# Reading the interface between a minibinder and NudC

The starting design is a 63-residue, three-helix minibinder modelled against nuclear movement protein NudC from Malassezia. Every structure and binding effect here comes from computation, not measurement.

Target sequence: MTLDADEYSKLSLDEQNEYDTKQRKQEHAEQAALPYRWSQKLDHVEVNVPVPSGTRARQVQVTFKSKALSVKVNETVFVEGALPKPVKVDECTWTIDGDILSVHLEKANQNEWWPHVVTHHPKIDTSKIAPEDSKLSDLDGETRAMVEKMMMENRQKVCSS

Starting binder: MSYEERAEEMKRQLKILREAGLRKFNKRIARLDRELDDLDDDEEELEELMEEFEDLLEEIRRY

Co-folded model of the target and the binder:
């Protein structure tokens, strides 16, 4: 049962706390029932879709459009629908690792939270999202050193030749 | 190193790069990851992917 703002404001403090707890539990249950899990930062959305064990990348079809997403495995739709906000299609991609298909959606507007991934799925309360550290750096010293180490190891691998 | 050992090592390195959050290179990293996942003991194709990966690493290093 969902109360409007006027009805909510008339509740006692204890009644408001009980109502808020019930709403949070319902949101959690709705999100847990989705065929995927998802998270977001200000600049992107990550969607993790369980797929049958042994699924190979060639069995996967992911289509990105500015306001639409389609995810299929062996012609079976796993996620499909309208996005609530536009994405930068050229910067969206996906990978598969074991039995999880991971979809990266690059937001066109990187200053707002999404309430859901597709518009026909249940929303989350975005007013409670805590700001995360979003220090986005294309390359820093640790990353450069890590890359140089990889290159050195790859060139020096006696076993690989 | 055997085919499988080389492929597993490249997969490990690609995962590290994905987790580093290299936004400019994100799609190229993901493409190599998917192509590596699809290989079926093809030594020639693995070597081609490893060469593409070396090129990617060089570009990241110089960026």
């Amino acid at each position: 049962m969902t109360l409007d703002a006027d009805e909510y404001s008339k509740l006692s403090l204890d009644e408001q706390n009980e109502y808020d707890t019930k709403q949070r539990k319902q949101e959690h249950a709705e999100q847990a029932a989705l065929p995927y899990r998802w998270s977001q930062k200000l600049d992107h959305v990550e969607v993790n879709v369980p797929v049958p064990s042994g699924t190979r990348a060639r069995q996967v079809q992911v289509t990105f459009k500015s306001k639409a997403l389609s995810v299929k495995v062996n012609e079976t739709v796993f996620v499909e629908g309208a996005l609530p906000k536009p994405v930068k299609v050229d910067e969206c991609t996906w990978t598969i690792d074991g039995d999880i298909l991971s979809v990266h959606l690059e937001k066109a507007n990187q200053n707002e939270w999404w309430p859901h991934v597709v518009t026909h799925h249940p929303k989350i309360d975005t007013s409670k999202i805590a700001p995360e550290d979003s220090k986005l750096s294309d390359l820093d010293g640790e990353t450069r050193a890590m890359v140089e180490k990889m290159m050195m190891e790859n060139r020096q691998k006696v076993c690989s030749s | 190193m055997s085919y499988e050992e080389r492929a597993e090592e490249m997969k490990r390195q690609l995962k590290i790069l994905r987790e580093a959050g290299l936004r400019k290179f994100n799609k190229r990293i993901a493409r190599l990851d998917r192509e590596l996942d699809d290989l079926d003991d093809d030594e020639e194709e693995l070597e081609e992917l490893m060469e593409e990966f070396e090129d990617l690493l060089e570009e990241i290093r110089r960026y």

The binder's first and third helices hold a target helix, with I16, L17, L57 and I60 against a greasy face made of target M146, V147, M150 and M151. Its second helix runs along the target strand around T93 and ends beside target R56, A57 and R58. Each mutant is built on the best design so far, the incumbent, and compared with it. All mutations are in the binder.

## D38T

D38 ends the second helix, resting on target A57 and R58 and hydrogen-bonding with the R56–R58 stretch. How does a threonine mutant fare in the prediction?

Far worse, and no reliable binding pose emerges. Threonine branches close to the backbone, which may distort this closely fitted helix end.

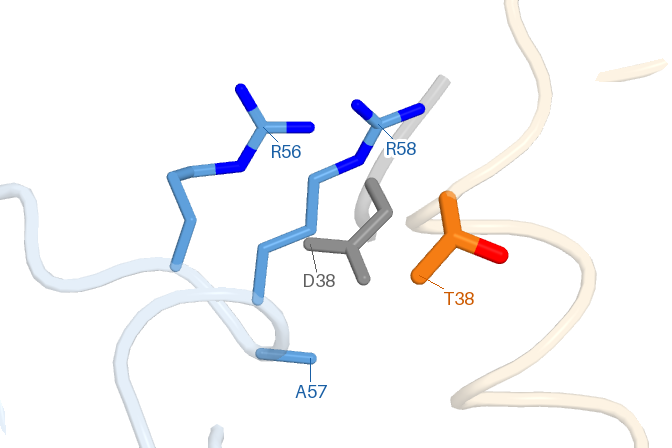
D38T beside target R56, A57 and R58, with the old side chain gray, the new one orange and target residues blue. Here and below, any dashes link polar atoms that lie close in one sampled model; only those that persist from model to model count as bonds in the text.

## E9L

E9, in the first helix, forms a salt bridge with target K157 but lies near the like-charged E153. Is predicted binding gained or reduced with leucine?

Neither, so the incumbent stays. Leucine leans on K157, and binder Q13 and A20 add contacts while binder E54 loses its bridge to target R155. Gains and losses may cancel.

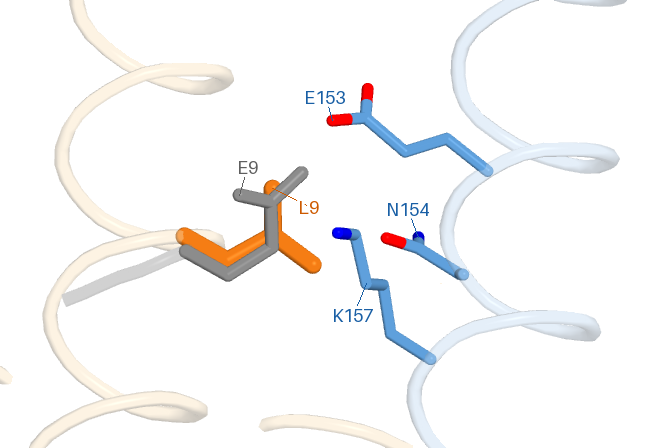
E9L near target E153, N154 and K157.

## R18K

R18, also in the first helix, pairs with target D97. Does lysine send computed binding up, down or nowhere?

It stays about flat, and the mutation is set aside. Lysine hydrogen-bonds to target T95 instead, apparently an even exchange.

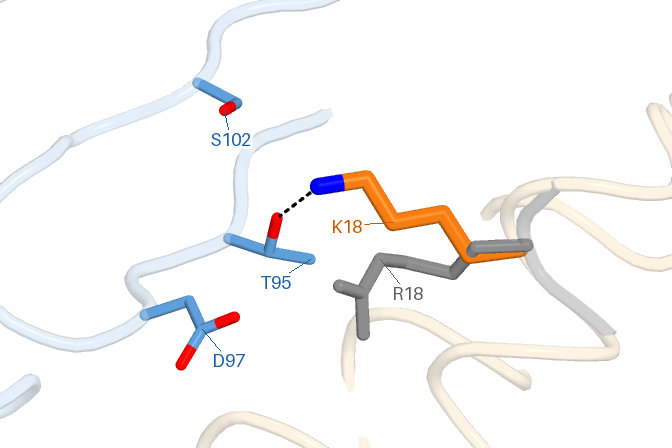
R18K with target T95, D97 and S102.

## R23K

R23 opens the second helix, lying against target D43 and forming salt bridges with D43 and E106. What does lysine do to predicted affinity?

It raises it, and this mutant becomes the incumbent. Both bridges survive, and the side chain now rests on E106. Perhaps the slimmer cation fits better between these acids.

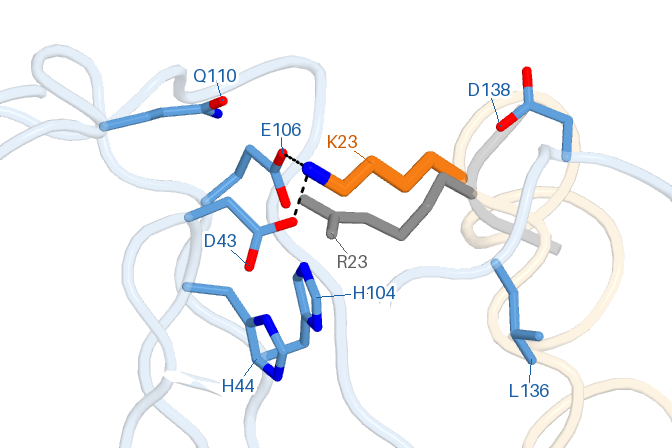
R23K among target residues including D43, H104 and E106.

## L22F+A30I

L22, in the loop before the second helix, touches target T143, while A30, within that helix, sits on target T93. With both enlarged, is the modelled complex more or less stable?

Much less stable, with no trustworthy pose. Either larger side chain might push the partners apart, and the pair cannot tell us which.

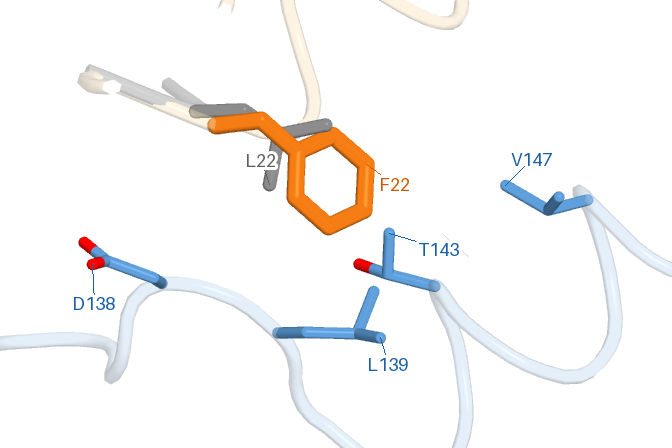
L22F laid onto the earlier design's pose, near target L139, T143 and V147.

## K27R

K27, in the second helix, lies against target D90 and E91 and hydrogen-bonds to the D90 backbone. How is arginine predicted to fare?

About equally, so lysine stays. Arginine keeps those contacts and adds a bond to the backbone of target C92. Either long, positive side chain seems to suit this acidic patch.

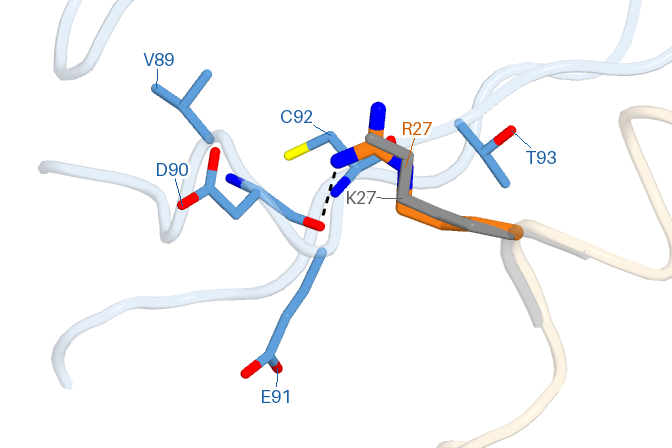
K27R beside target D90, E91 and C92.

## L17K+R34L

L17 rests on target M150. R34, in the second helix, lies against target A57 and W94 and hydrogen-bonds to T93 and the W94 backbone. Is computed binding gained or reduced?

Sharply reduced, leaving no dependable pose. One mutation puts charge against a greasy surface and the other removes hydrogen-bond donors, so either could be responsible.

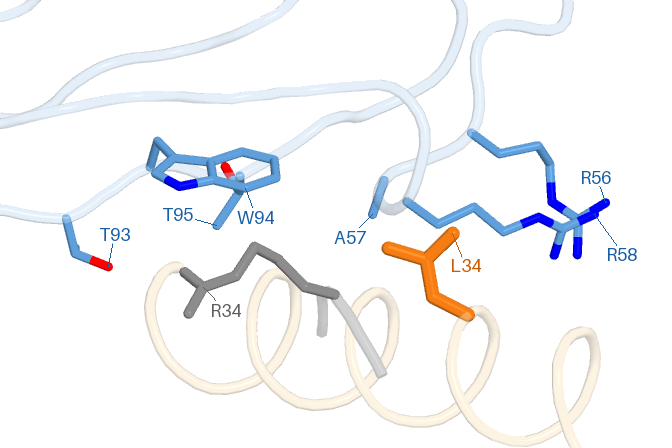
R34L laid onto the earlier design's pose, near target A57, T93 and W94.

## D33S+D38N

D33, in the second helix, touches target T95, and D38 grips the target's R56–R58 stretch. Up, down or flat for predicted binding?

Up by a large margin, and both mutations enter the incumbent. S33 only grazes T95, while N38 keeps all of aspartate's contacts. Binder K15 gains a salt bridge with target D97, and binder D37 reaches target I96, although K27 and I60 lose some packing.

Shedding negative charge near D97 may help, but neither mutation can be credited alone. Asparagine, unlike threonine, preserves aspartate's shape, which suggests that shape matters more than charge at position 38.

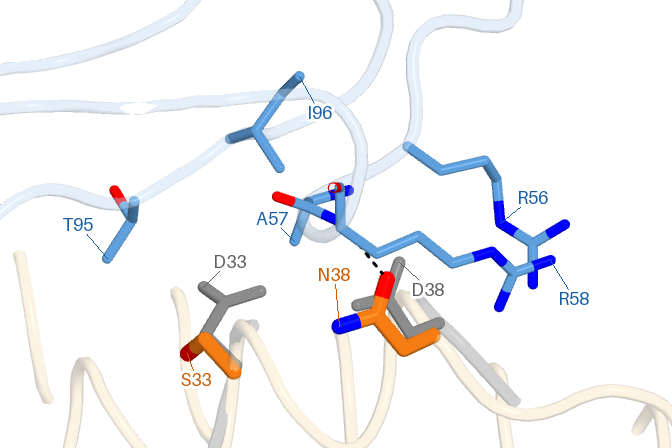
D38N and D33S with target R56, A57, R58, T95 and I96.

## K23Q+K27R

K23 bridges to target D43 and E106, and K27 holds target D90. What does this pair of mutations do to expected affinity?

It lowers it greatly. Q23 manages only a hydrogen bond to E106, whereas R27 keeps its hold on D90. Binder E54 also loses its bridge to target R155. Since K27R alone was neutral in an earlier incumbent, the lost charge at 23 is the likelier cause.

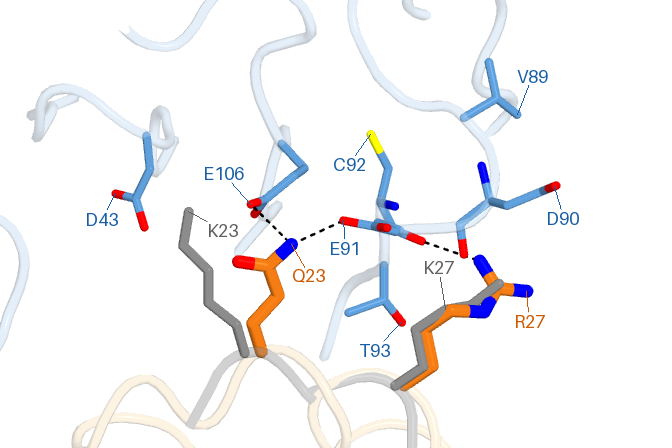
K27R and K23Q near target D43, D90, E91 and E106.

## Q13Y+R61W

Q13, in the first helix, touches target M150 and hydrogen-bonds to N154. R61, in the third, rests on target E148. Do two aromatic rings make the modelled complex more or less stable?

Less stable. Y13 stays on M150 but bonds to target E153 instead, W61 lies against E148 and M151, and binder L22 leaves target T143. The contacts offer no clear explanation, though losing a cation beside E148 may contribute.

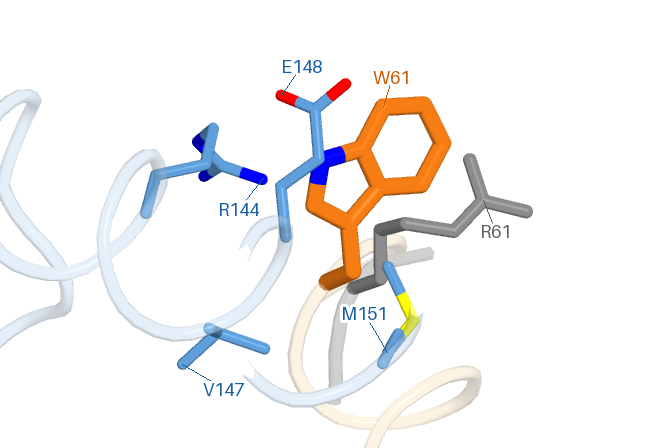
R61W against target R144, V147, E148 and M151.

## K23I

K23 pairs with the target acids D43 and E106. How does an isoleucine mutant fare in the model?

Far worse. Isoleucine scarcely reaches either acid and cannot form a salt bridge. Taken with the arginine, lysine and glutamine results, this argues for a long, positive side chain here.

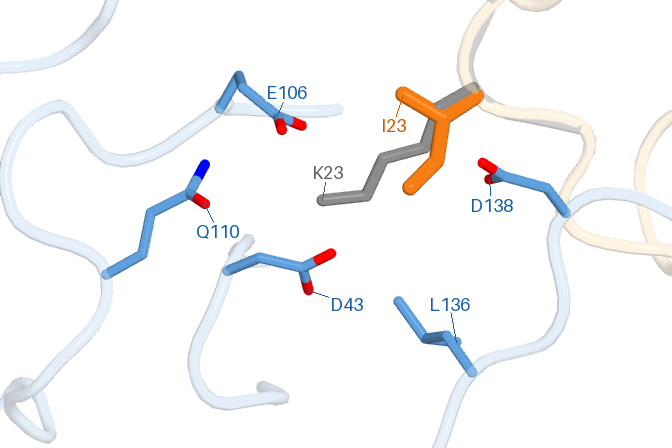
K23I near target D43, E106 and Q110.

## A30T+D37W

A30 sits on target T93. D37, late in the second helix, touches target A57 and I96 and hydrogen-bonds with R56 and A57. Is predicted binding gained or reduced?

Heavily reduced, and no convincing pose is found. Both mutants with a branched residue at 30 lose their pose, hinting at tight space, but each carries a second bulky mutation that could be the cause.

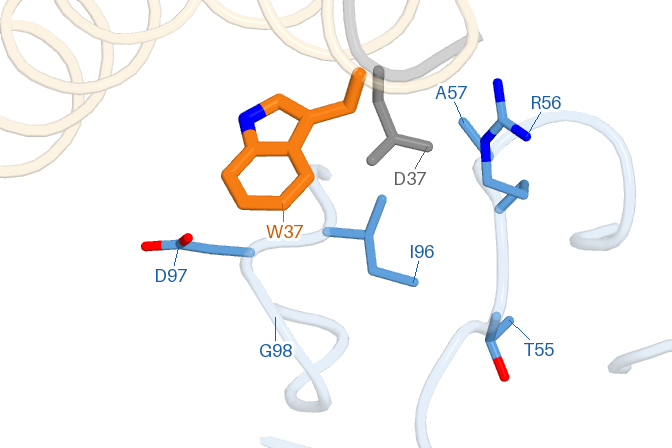
D37W laid onto the earlier design's pose, near target R56, A57 and I96.

## N26L+R34A

N26, in the second helix, just brushes target T93 and H104, while R34 engages target A57, T93 and W94. Does computed binding go up, go down or stay flat?

Far down, with the pose uncertain. Both mutants lacking R34 behave this way, suggesting that its reach and hydrogen bonds matter, although it is never changed alone.

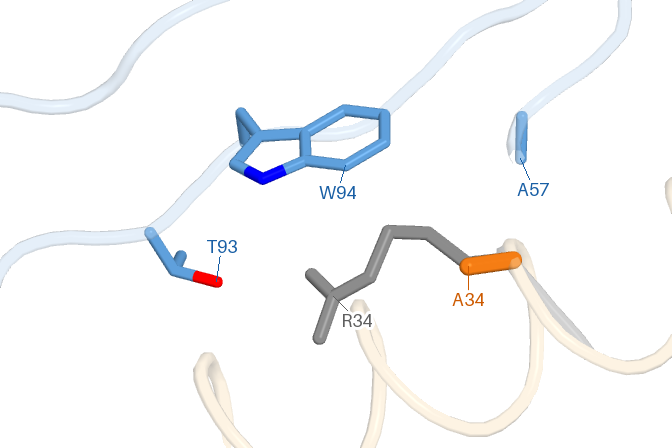
R34A laid onto the earlier design's pose, near target A57, T93 and W94.

## K27Y

K27 rests on target D90 and bonds to its backbone. What does tyrosine do to predicted affinity?

It lowers it steeply. The ring leaves D90 and only skims target T93. Farther off, binder N38 loses a bond to target A57, and binder E54 its bridge to R155. A rigid, neutral ring evidently cannot do what lysine and arginine do here.

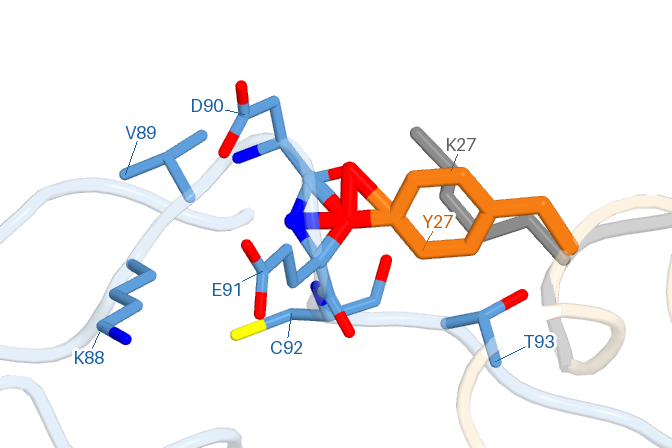
K27Y near target D90, E91 and T93.

## E47Y

E47, in the third helix, makes no lasting contact with the target. With tyrosine, is the modelled complex more or less stable?

About equally stable, and the incumbent stands. Tyrosine finds no steady partner either, which probably explains the indifference.

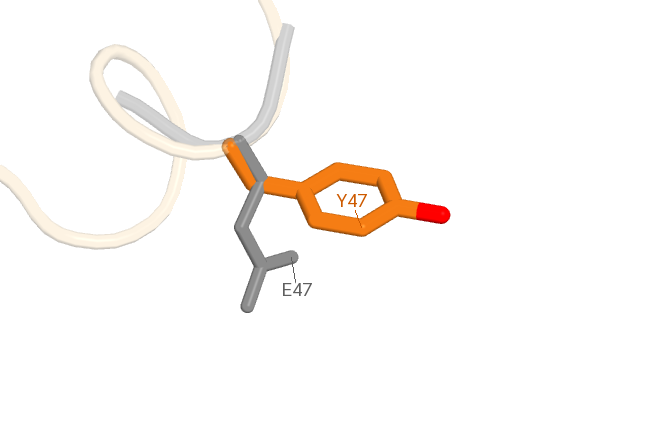
E47Y, with no target residue close enough to be drawn.

## R18K+N26R

In the incumbent, R18 lies against target T95, and N26 hardly touches target T93 and H104. How is this double mutant predicted to fare?

Better, and it takes over as incumbent. K18 hydrogen-bonds to T95. R26 settles on T93 and H104, hydrogen-bonds to H104 and forms a salt bridge with target E106. Binder K23 trades target D43 for E91, coming near the like-charged K88.

R18K alone was neutral on the starting design, so arginine's longer reach at 26 is the likelier source of the gain, though it is not tested separately.

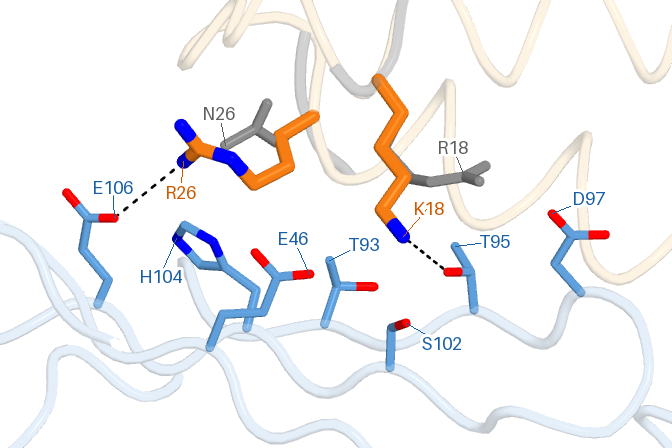
R18K and N26R with target T93, T95, H104 and E106.

## D37Y+R61L

D37 hydrogen-bonds with target R56 and A57. R61 touches target E148 and M151, and its backbone bonds to R144. Is expected binding gained or reduced?

Reduced, so the incumbent holds. Y37 abandons R56 and A57 for target I96, D97 and G98. L61 keeps the earlier contacts and adds packing on R144 and V147, while binder K27 loses its packing on target D90. The new contacts may not repay the lost bonds at 37 or the lost charge at 61.

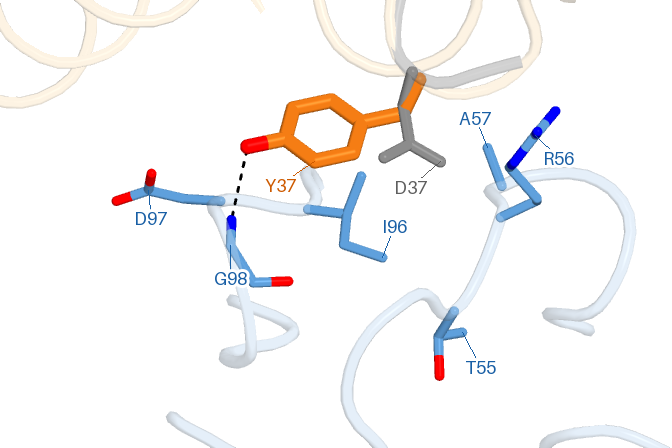
D37Y near target R56, A57, I96, D97 and G98.

## What this target wants from a binder

The best design carries R18K+R23K+N26R+D33S+D38N. It is predicted to bind far better than the start, with a confidently modelled interface.

Final binder: MSYEERAEEMKRQLKILKEAGLKKFRKRIARLSRELDNLDDDEEELEELMEEFEDLLEEIRRY

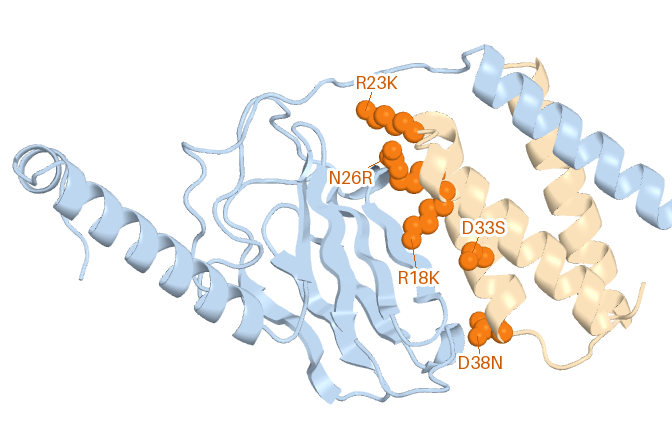
The whole final complex, with the target pale blue, the binder pale orange and side chains that differ from the start shown as orange spheres.

The predictions favor long, positive side chains at binder positions 23, 26 and 27, facing target D90, E91 and E106. Lysine does best at 23, arginine suits 26, and either serves at 27. Isoleucine at 23 and tyrosine at 27 are the clearest things to avoid.

Further along that helix, the favored design has small residues at 30 and 33, arginine at 34 to bond with the target strand, and compact polar residues at 37 and 38 beside target R56–R58. Threonine at 38 is strongly disfavored. Paired mutations also caution against bulk at 22, 30 and 37, and against replacing R34 or R61.

Binder I16, L17, L57 and I60 cover the target's methionine-rich helix throughout the successive incumbents, so hydrophobic residues look appropriate there, though none is tested alone. Positions 9, 18 and 47 tolerate the substitutions tried. Above all, the predictions favor matching charge and shape along the second helix over simply adding nonpolar bulk.